The target was a nitrate reductase from unclassified Deltaproteobacteria, or possibly a single domain of that protein. The site was a largely helical surface, where a hydrophobic patch lay among charged side chains, with a charged loop alongside.

The target had this sequence: MQDSSTYFKIVSLLLQYPDDAYIRVLPELVSAVGHLHPGRERTAIEAFLTEVKNRKAIQLQERYTAAFDLNPSTTLNMTYHKWGDGEKRAAALTRLQRIYMGAGYERETGELPDYLPLMLEFMASVPEAQQFETIRQCLKGLETVVDRLRQIAPPYAELLNPLVDIFRDRTAAGIE

The binder, a nanobody, started from this one: EVQLVESGGGLVQAGGSLRLSCVASGINFLLNFIAWYRQPPGNERDWVATIFGLTETYADSVKGRFTVSRDNAKNTLYLQMNSLEPEDTATYYCWDQDNDIWGQGTLVTVSS

Modelled complex:
């Protein structure tokens, strides 16, 4: 029921490295979540925020690094999961860059286009992008990543679980 | 109701600095895409910078010279403009993409 754009925005923020700026905005995110309609998306975000609030910054940082920086099987660079590291991935990255430019997305190009927080930000900014074949293909691998995260970083798996549903089903589930 | 009001424009010598403000009501600066645009005299509006959440992006022409920031308690977005050049002369607007609302603009004139 809740607008997917709001879910994408909040998850984009929560998937970033938990530095001082991240910690500083958590109270505002808690307040913002209270305005979401009840549902799986709100529940997942609330559970994650509760878990984050119960941890010291260093614990959050170590978990992020272990899950996303040191483990290729759960990297947030989504083209890696489908195409590995090679020419096919390079071509997918180029296609994603063209999609951003074709949609008039006026962002600095310093980040790889397949970084999940950036893809979520783009889809929040350009809602029709959820229907783009290249984007949907990149995010089909998300279910596998979430399954792996259940073993090494369960809070991230639970946060991302509603996203798996959105990109697995193209039928009239009412998501898009 | 969403409303954006820019201020802080004026006349400044080349090489100088100026800080623009955009005060908002009825929006959440953290969760909305808020941007600065500028319209040079006789030209179309050009993108300057965007802020969303923890992320800021800049047009190449202003990167390194302009900084966007926000104060959520005051519901205010700032554009700090340093090392101003005559080419920066324009009316500067803030824009809330989520609501498609523009402010009235504030004029910046950079003299040589």

Residues were numbered sequentially along each chain, without an antibody numbering scheme. Every structure and every effect on binding was computed, and none was measured.

In the starting model, the binder's Leu30 and Leu31 in CDR1 and Leu54 in CDR2 covered the hydrophobic patch, which included target Ile10, Leu13 and Val25. Binder Phe33 and Phe52 rested against target Lys9 and Glu121, while binder Thr57 lay on the loop at target Arg107 and Glu108. From CDR3, Gln97 hydrogen-bonded to target Ser125, and Asp98 formed a salt bridge with target Lys9.

The first candidate changed the binder's phenylalanine 33 to serine, glycine 53 to serine and tyrosine 58 to histidine. It was predicted to bind far worse, and no reliable pose emerged. Phe33 had covered target Lys9, Glu121, Ala124 and Ser125, whereas the other two residues had only grazed the target. Losing that broad aromatic surface was a plausible cause, although it was not tested alone.

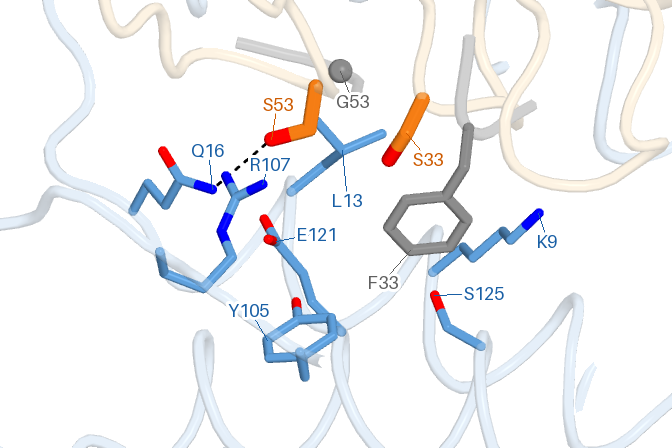
Binder phenylalanine 33 to serine and glycine 53 to serine near target Lys9, Leu13 and Glu121, with old side chains gray, new ones orange and target residues blue. These views use one predicted model apiece and draw its polar contacts as dashes; the text counts only contacts that most of the models share.

Next came leucine 30 to histidine with leucine 31 to isoleucine, a pair also predicted to bind far worse. Leu30 had nestled among target Leu13, Val25, Glu28 and Leu29, and Leu31 against target Ile10 and Ala32. The new contacts could not be modelled with confidence, but a polar ring and a side chain branched near the backbone may have suited this mostly greasy surface poorly.

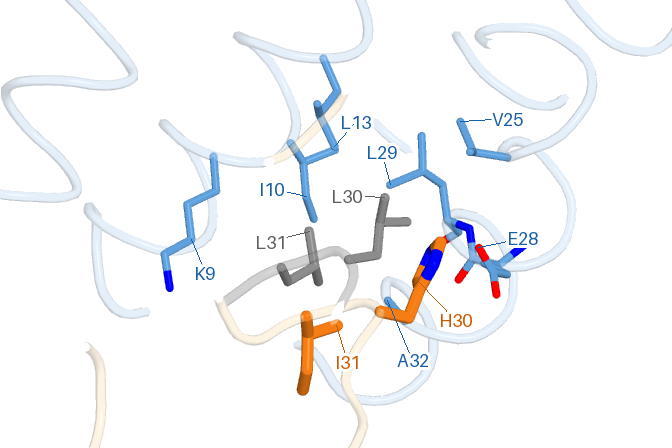
Binder leucine 30 to histidine and leucine 31 to isoleucine, overlaid on the earlier pose near target Ile10, Val25 and Ala32.

With leucine 31 to methionine and aspartate 98 to asparagine, predicted binding was much worse, and the binder's placement became uncertain. Asparagine kept roughly the shape of aspartate but lacked the charge that had paired with target Lys9. Methionine put a more flexible chain where leucine had met target Ile10 and Ala32. Either could have been responsible.

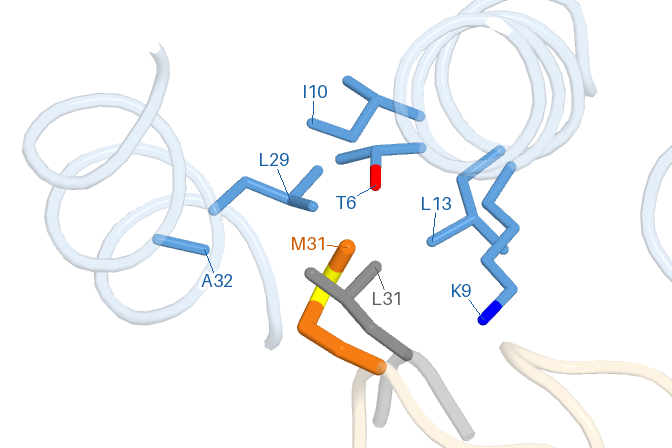
Binder leucine 31 to methionine, overlaid on the earlier pose near target Lys9, Ile10 and Ala32.

Another candidate combined leucine 30 to tyrosine with leucine 31 to methionine, and was predicted to bind far worse. Tyrosine may have been too bulky for the space by target Leu13 and Val25, but without a trustworthy pose, and with both leucines replaced, that remained a guess.

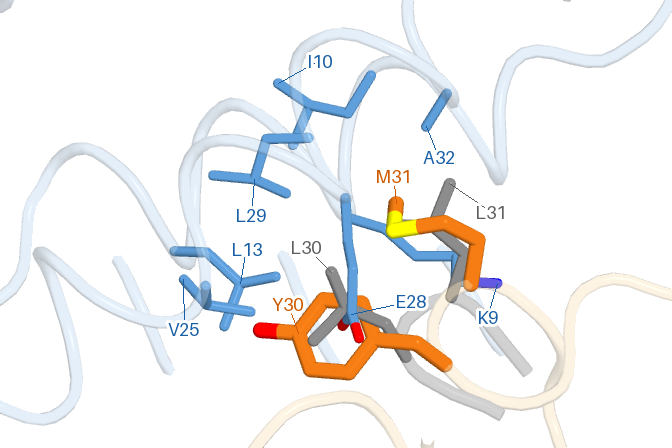
Binder leucine 30 to tyrosine and leucine 31 to methionine beside target Ile10, Leu13 and Val25.

Changing leucine 31 to phenylalanine and phenylalanine 33 to lysine made predicted binding far worse as well. No dependable complex was found. A large ring had replaced the leucine beside target Ile10, and a positive charge had replaced the ring on target Lys9, so crowding and repulsion were both possible.

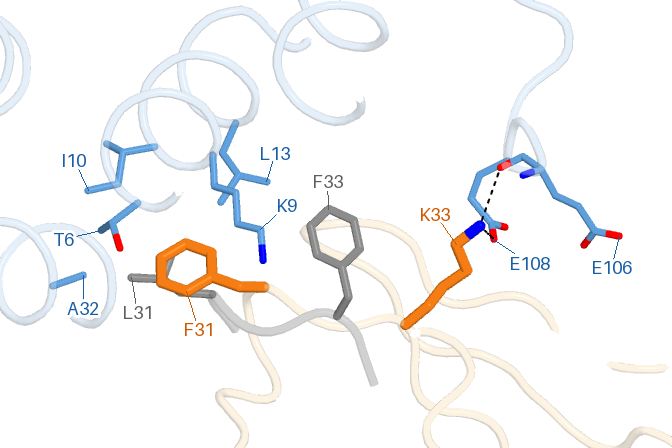
Binder leucine 31 to phenylalanine and phenylalanine 33 to lysine, with target Lys9, Ile10 and Glu106.

The sixth candidate carried isoleucine 34 to methionine, threonine 55 to serine and threonine 57 to asparagine. It was predicted to bind far better and became the best design so far. In CDR2, Thr55 had only brushed the target, whereas Ser55 hydrogen-bonded to target Arg107. Thr57 had simply rested on the loop, while Asn57 lay against target Arg107 and hydrogen-bonded both to it and to the backbone of target Glu108. An amide, able to donate and accept hydrogen bonds, seemed well suited to this polar loop. Position 34 made no lasting contact before or after, but its share could not be separated out, and all three substitutions were carried forward.

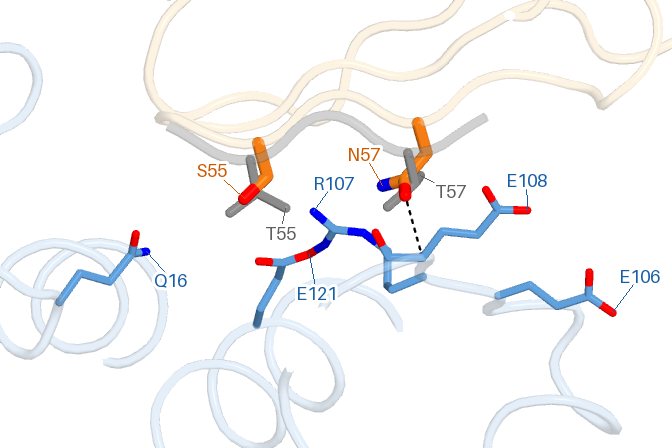
Binder threonine 55 to serine and threonine 57 to asparagine beside target Glu106, Arg107 and Glu108.

On that background, asparagine 28 to aspartate with leucine 30 to isoleucine was predicted to bind much worse. Position 28 stayed at the fringe. Ile30 kept target Val25 and Glu28 but no longer reached Leu13 or Leu29, and binder Leu54 lost target Val25. Since isoleucine was just as nonpolar as leucine, the thinner packing suggested that shape mattered here.

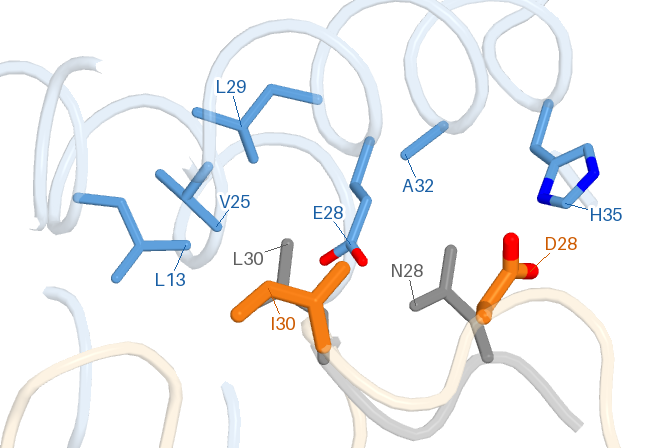
Binder asparagine 28 to aspartate and leucine 30 to isoleucine near target Val25, Glu28 and His35.

Leucine 31 to isoleucine, together with asparagine 57 to serine, gave far worse predicted binding. Ile31 retained the backbone hydrogen bond to target Lys9 and the contact with Ala32, but stopped packing against target Lys9 and Ile10. The shorter Ser57 touched target Glu106 and gave up the hydrogen bonds to the loop. Both the hydrophobic and polar parts of the interface thus appeared to suffer.

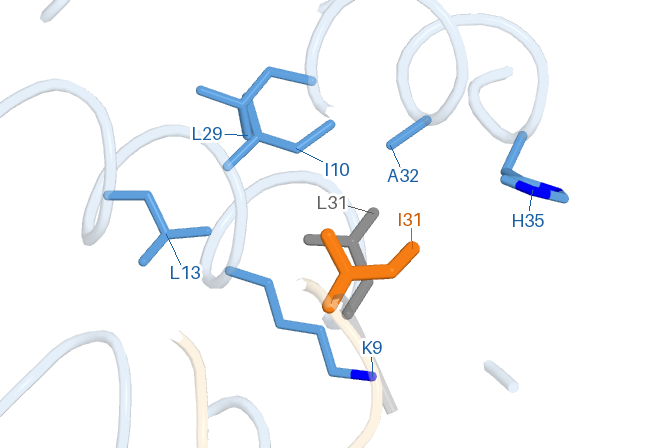
Binder leucine 31 to isoleucine among target Lys9, Ile10 and Ala32.

Within CDR2, a candidate changed phenylalanine 52 to proline, serine 55 to aspartate and asparagine 57 to threonine. It was predicted to bind far worse and could not be placed reliably. Proline removed the ring from target Lys9 and Glu121 and may have distorted the binder's backbone, while the other substitutions replaced the hydrogen-bonding partners of target Arg107.

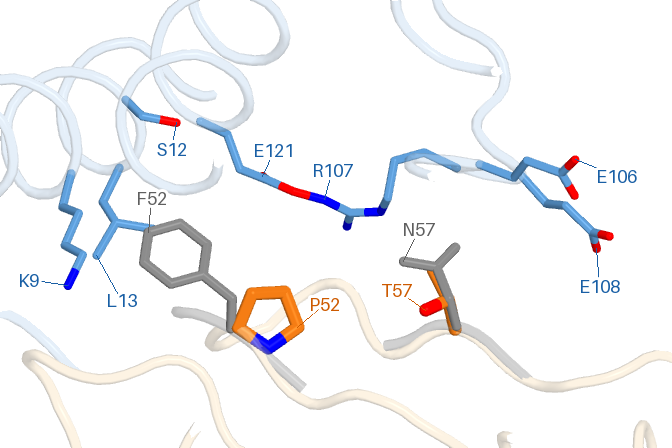
Binder phenylalanine 52 to proline and asparagine 57 to threonine, overlaid on the earlier pose near target Lys9, Arg107 and Glu121.

For glycine 53 to arginine with serine 55 to asparagine, the prediction was again much worse binding, with no convincing pose. Gly53 had sat just within reach of target Leu13, plausibly a poor neighbor for a long, charged side chain. Asparagine might also have disturbed the hydrogen bond from position 55 to target Arg107.

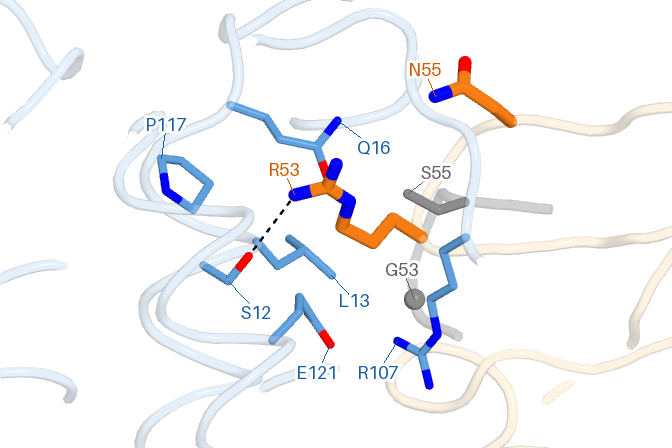
Binder glycine 53 to arginine and serine 55 to asparagine near target Leu13, Arg107 and Glu121.

A candidate bearing leucine 30 to asparagine and serine 55 to glutamate was predicted to bind far worse. Its pose was unresolved. Asparagine probably offered little to the nonpolar residues that Leu30 had covered. Glutamate could in principle have paired with target Arg107, but the acidic target Glu121 was also nearby.

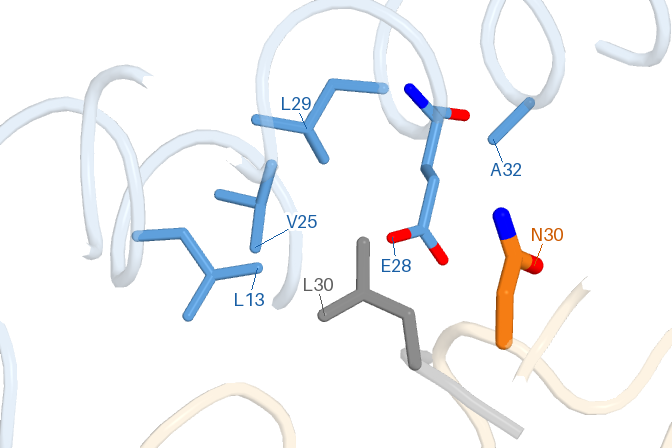
Binder leucine 30 to asparagine, overlaid on the earlier pose near target Leu13, Val25 and Leu29.

Then came phenylalanine 52 to valine with glycine 53 to leucine. This candidate was predicted to bind better and took over as the best design so far. The smaller Val52 still met target Lys9 and Glu121, while Leu53 packed against target Lys9 and Leu13, where glycine had offered almost nothing. Binder Leu54 gained contact with target Leu13 as binder Leu30 lost it, and Ser55 gained a hydrogen bond to target Glu121. Shrinking one side chain may have made room for its neighbor to cover more of the patch, and both substitutions were kept.

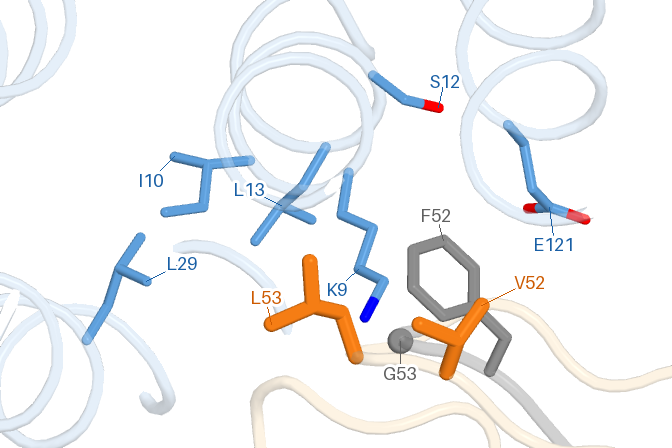
Binder phenylalanine 52 to valine and glycine 53 to leucine beside target Lys9, Leu13 and Glu121.

From there, phenylalanine 33 to leucine with leucine 54 to phenylalanine left predicted binding far worse, and the model settled on no clear arrangement. Leucine may have been too small to span target Lys9, Glu121, Ala124 and Ser125, or phenylalanine too large beside target Leu13, Ala21 and Val25. Keeping both positions hydrophobic was not enough.

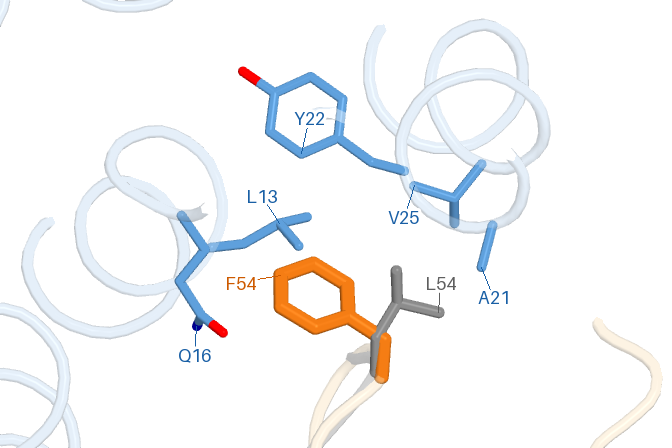
Binder leucine 54 to phenylalanine, overlaid on the earlier pose near target Leu13, Ala21 and Val25.

The next candidate changed phenylalanine 29 to valine in CDR1 and glutamate 56 to threonine in CDR2. It was predicted to bind better, and both substitutions passed into the best design so far. Neither position touched the target consistently, before or after, although binder Leu53 now also reached target Ile10. The contacts did not directly explain the gain, which may have come from how the binder's loops settled.

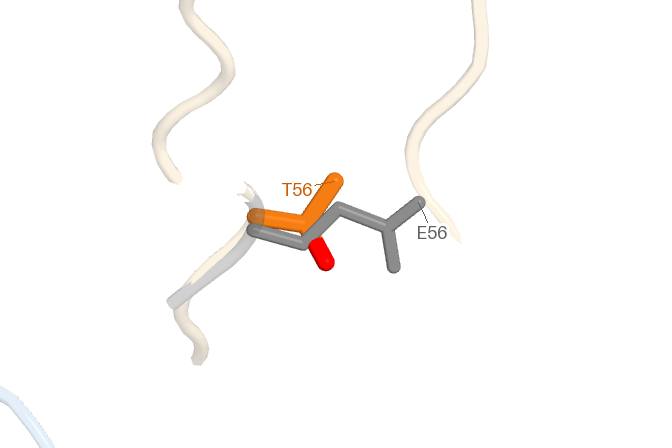
Binder glutamate 56 to threonine, with no target residue close enough to be drawn.

Asparagine 28 to serine, paired with valine 52 to phenylalanine, was predicted to bind worse. Position 28 lost only a glancing contact with target Ala32. The restored Phe52 met target Lys9 and Glu121 as valine had, but binder Leu53 came away from target Lys9 and Ile10, and Ser55 lost its hydrogen bond to target Glu121. This fitted the idea that a small residue at 52 helped its neighbors once leucine occupied 53.

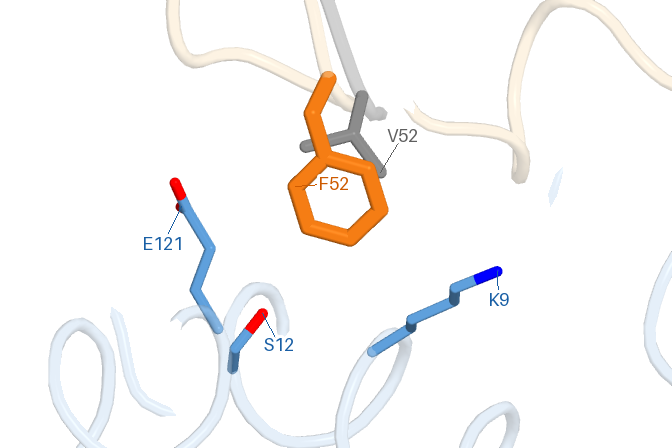
Binder valine 52 to phenylalanine beside target Lys9, Ser12 and Glu121.

With phenylalanine 33 to tryptophan, serine 55 to aspartate and asparagine 57 to threonine, the nanobody was predicted to bind far worse. Asp55 formed a salt bridge with target Arg107, but put a negative charge near target Glu121, where serine had made a hydrogen bond. Trp33 lost that same glutamate, Thr57 had no stable contact, and binder Val52 and Leu53 both lost packing. The new salt bridge apparently could not offset all this.

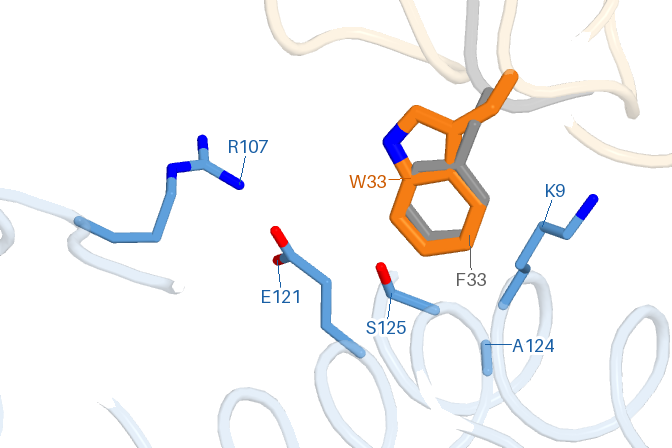
Binder phenylalanine 33 to tryptophan near target Lys9, Glu121, Ala124 and Ser125.

Phenylalanine 33 to tryptophan was also combined with leucine 53 to threonine and leucine 54 to isoleucine. Predicted binding was much worse, and no pose could be trusted. Besides enlarging the ring, this candidate altered both CDR2 leucines lying on target Leu13. Threonine was smaller and more polar, and isoleucine differently branched, so poorer coverage of the patch may have contributed.

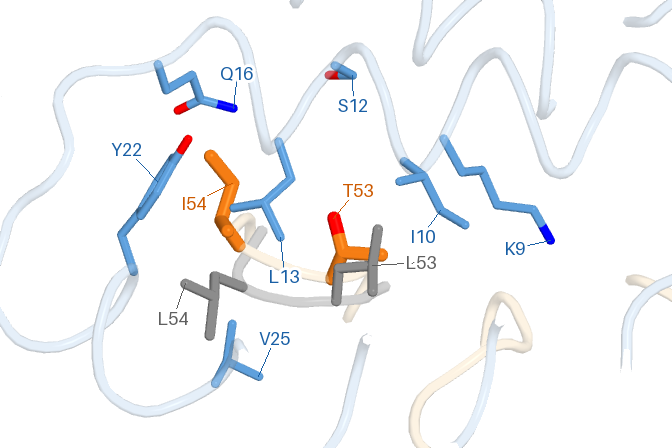
Binder leucine 53 to threonine and leucine 54 to isoleucine, overlaid on the earlier pose near target Ile10, Leu13 and Val25.

A candidate with just phenylalanine 33 to tryptophan and asparagine 57 to threonine was predicted to bind far worse too. Trp33 touched target Glu121 and Ser125 but lost Lys9 and Ala124. Thr57 stayed against target Arg107 without the hydrogen bond that Asn57 by then made to the backbone of target Glu106. Binder Ser55 switched from target Glu121 to Arg107, while Val52 lost target Glu121 and Leu53 lost target Ile10. A large predicted loss therefore did not require aspartate at 55, though the two remaining substitutions could not be told apart.

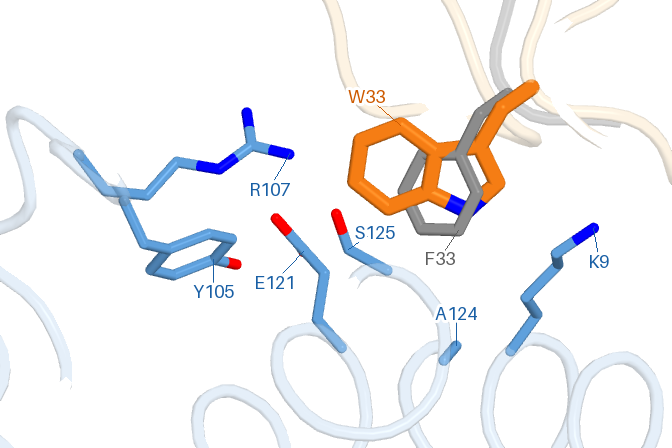
Binder phenylalanine 33 to tryptophan with target Lys9, Arg107, Glu121 and Ser125.

The best design overall was the fourteenth candidate, which had a confidently modelled interface and was predicted to bind far better than the start. It differed by Val29, Met34, Val52, Leu53, Ser55, Thr56 and Asn57.

Its sequence was: EVQLVESGGGLVQAGGSLRLSCVASGINVLLNFMAWYRQPPGNERDWVATIVLLSTNYADSVKGRFTVSRDNAKNTLYLQMNSLEPEDTATYYCWDQDNDIWGQGTLVTVSS

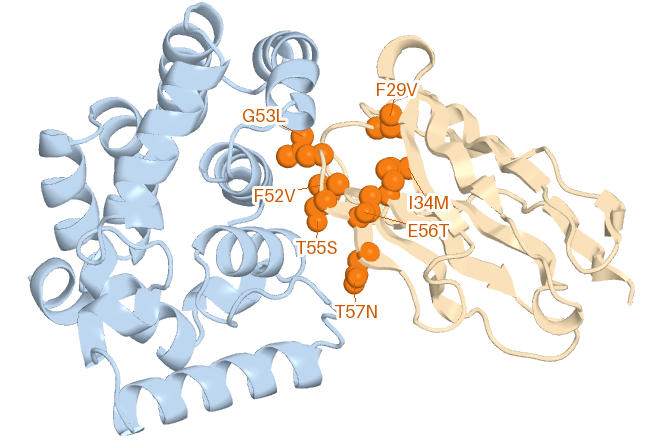
The whole final complex, with the target pale blue, the binder pale orange and the side chains that differ from the start as orange spheres.

So what did this target want from a binder? The predictions favored leucines at binder positions 30, 31, 53 and 54, in and around the patch formed by target Ile10, Leu13, Ala21, Val25 and Ala32. They favored phenylalanine at 33, spanning target Lys9, Glu121, Ala124 and Ser125, and a compact valine at 52 alongside Leu53. On the polar side, they favored neutral hydrogen-bonding residues, with Ser55 facing target Glu121 and Asn57 on the loop at target Glu106 and Arg107. Around these, the binder retained salt bridges from Asp98 to target Lys9 and from Lys63 to target Glu108, and hydrogen bonds from Gln97 to target Ser125 and from Asn72 to target Glu28.

The predictions went against candidates that made those leucines polar, bulkier or differently shaped, replaced Phe33 or Asn57, neutralized Asp98, or put proline at 52, arginine at 53 or an acid at 55. Because substitutions always came in groups, each of these preferences remained an inference. Together they pointed to closely fitting aliphatic side chains on the helical patch, with small, uncharged hydrogen-bonding ones at its edge.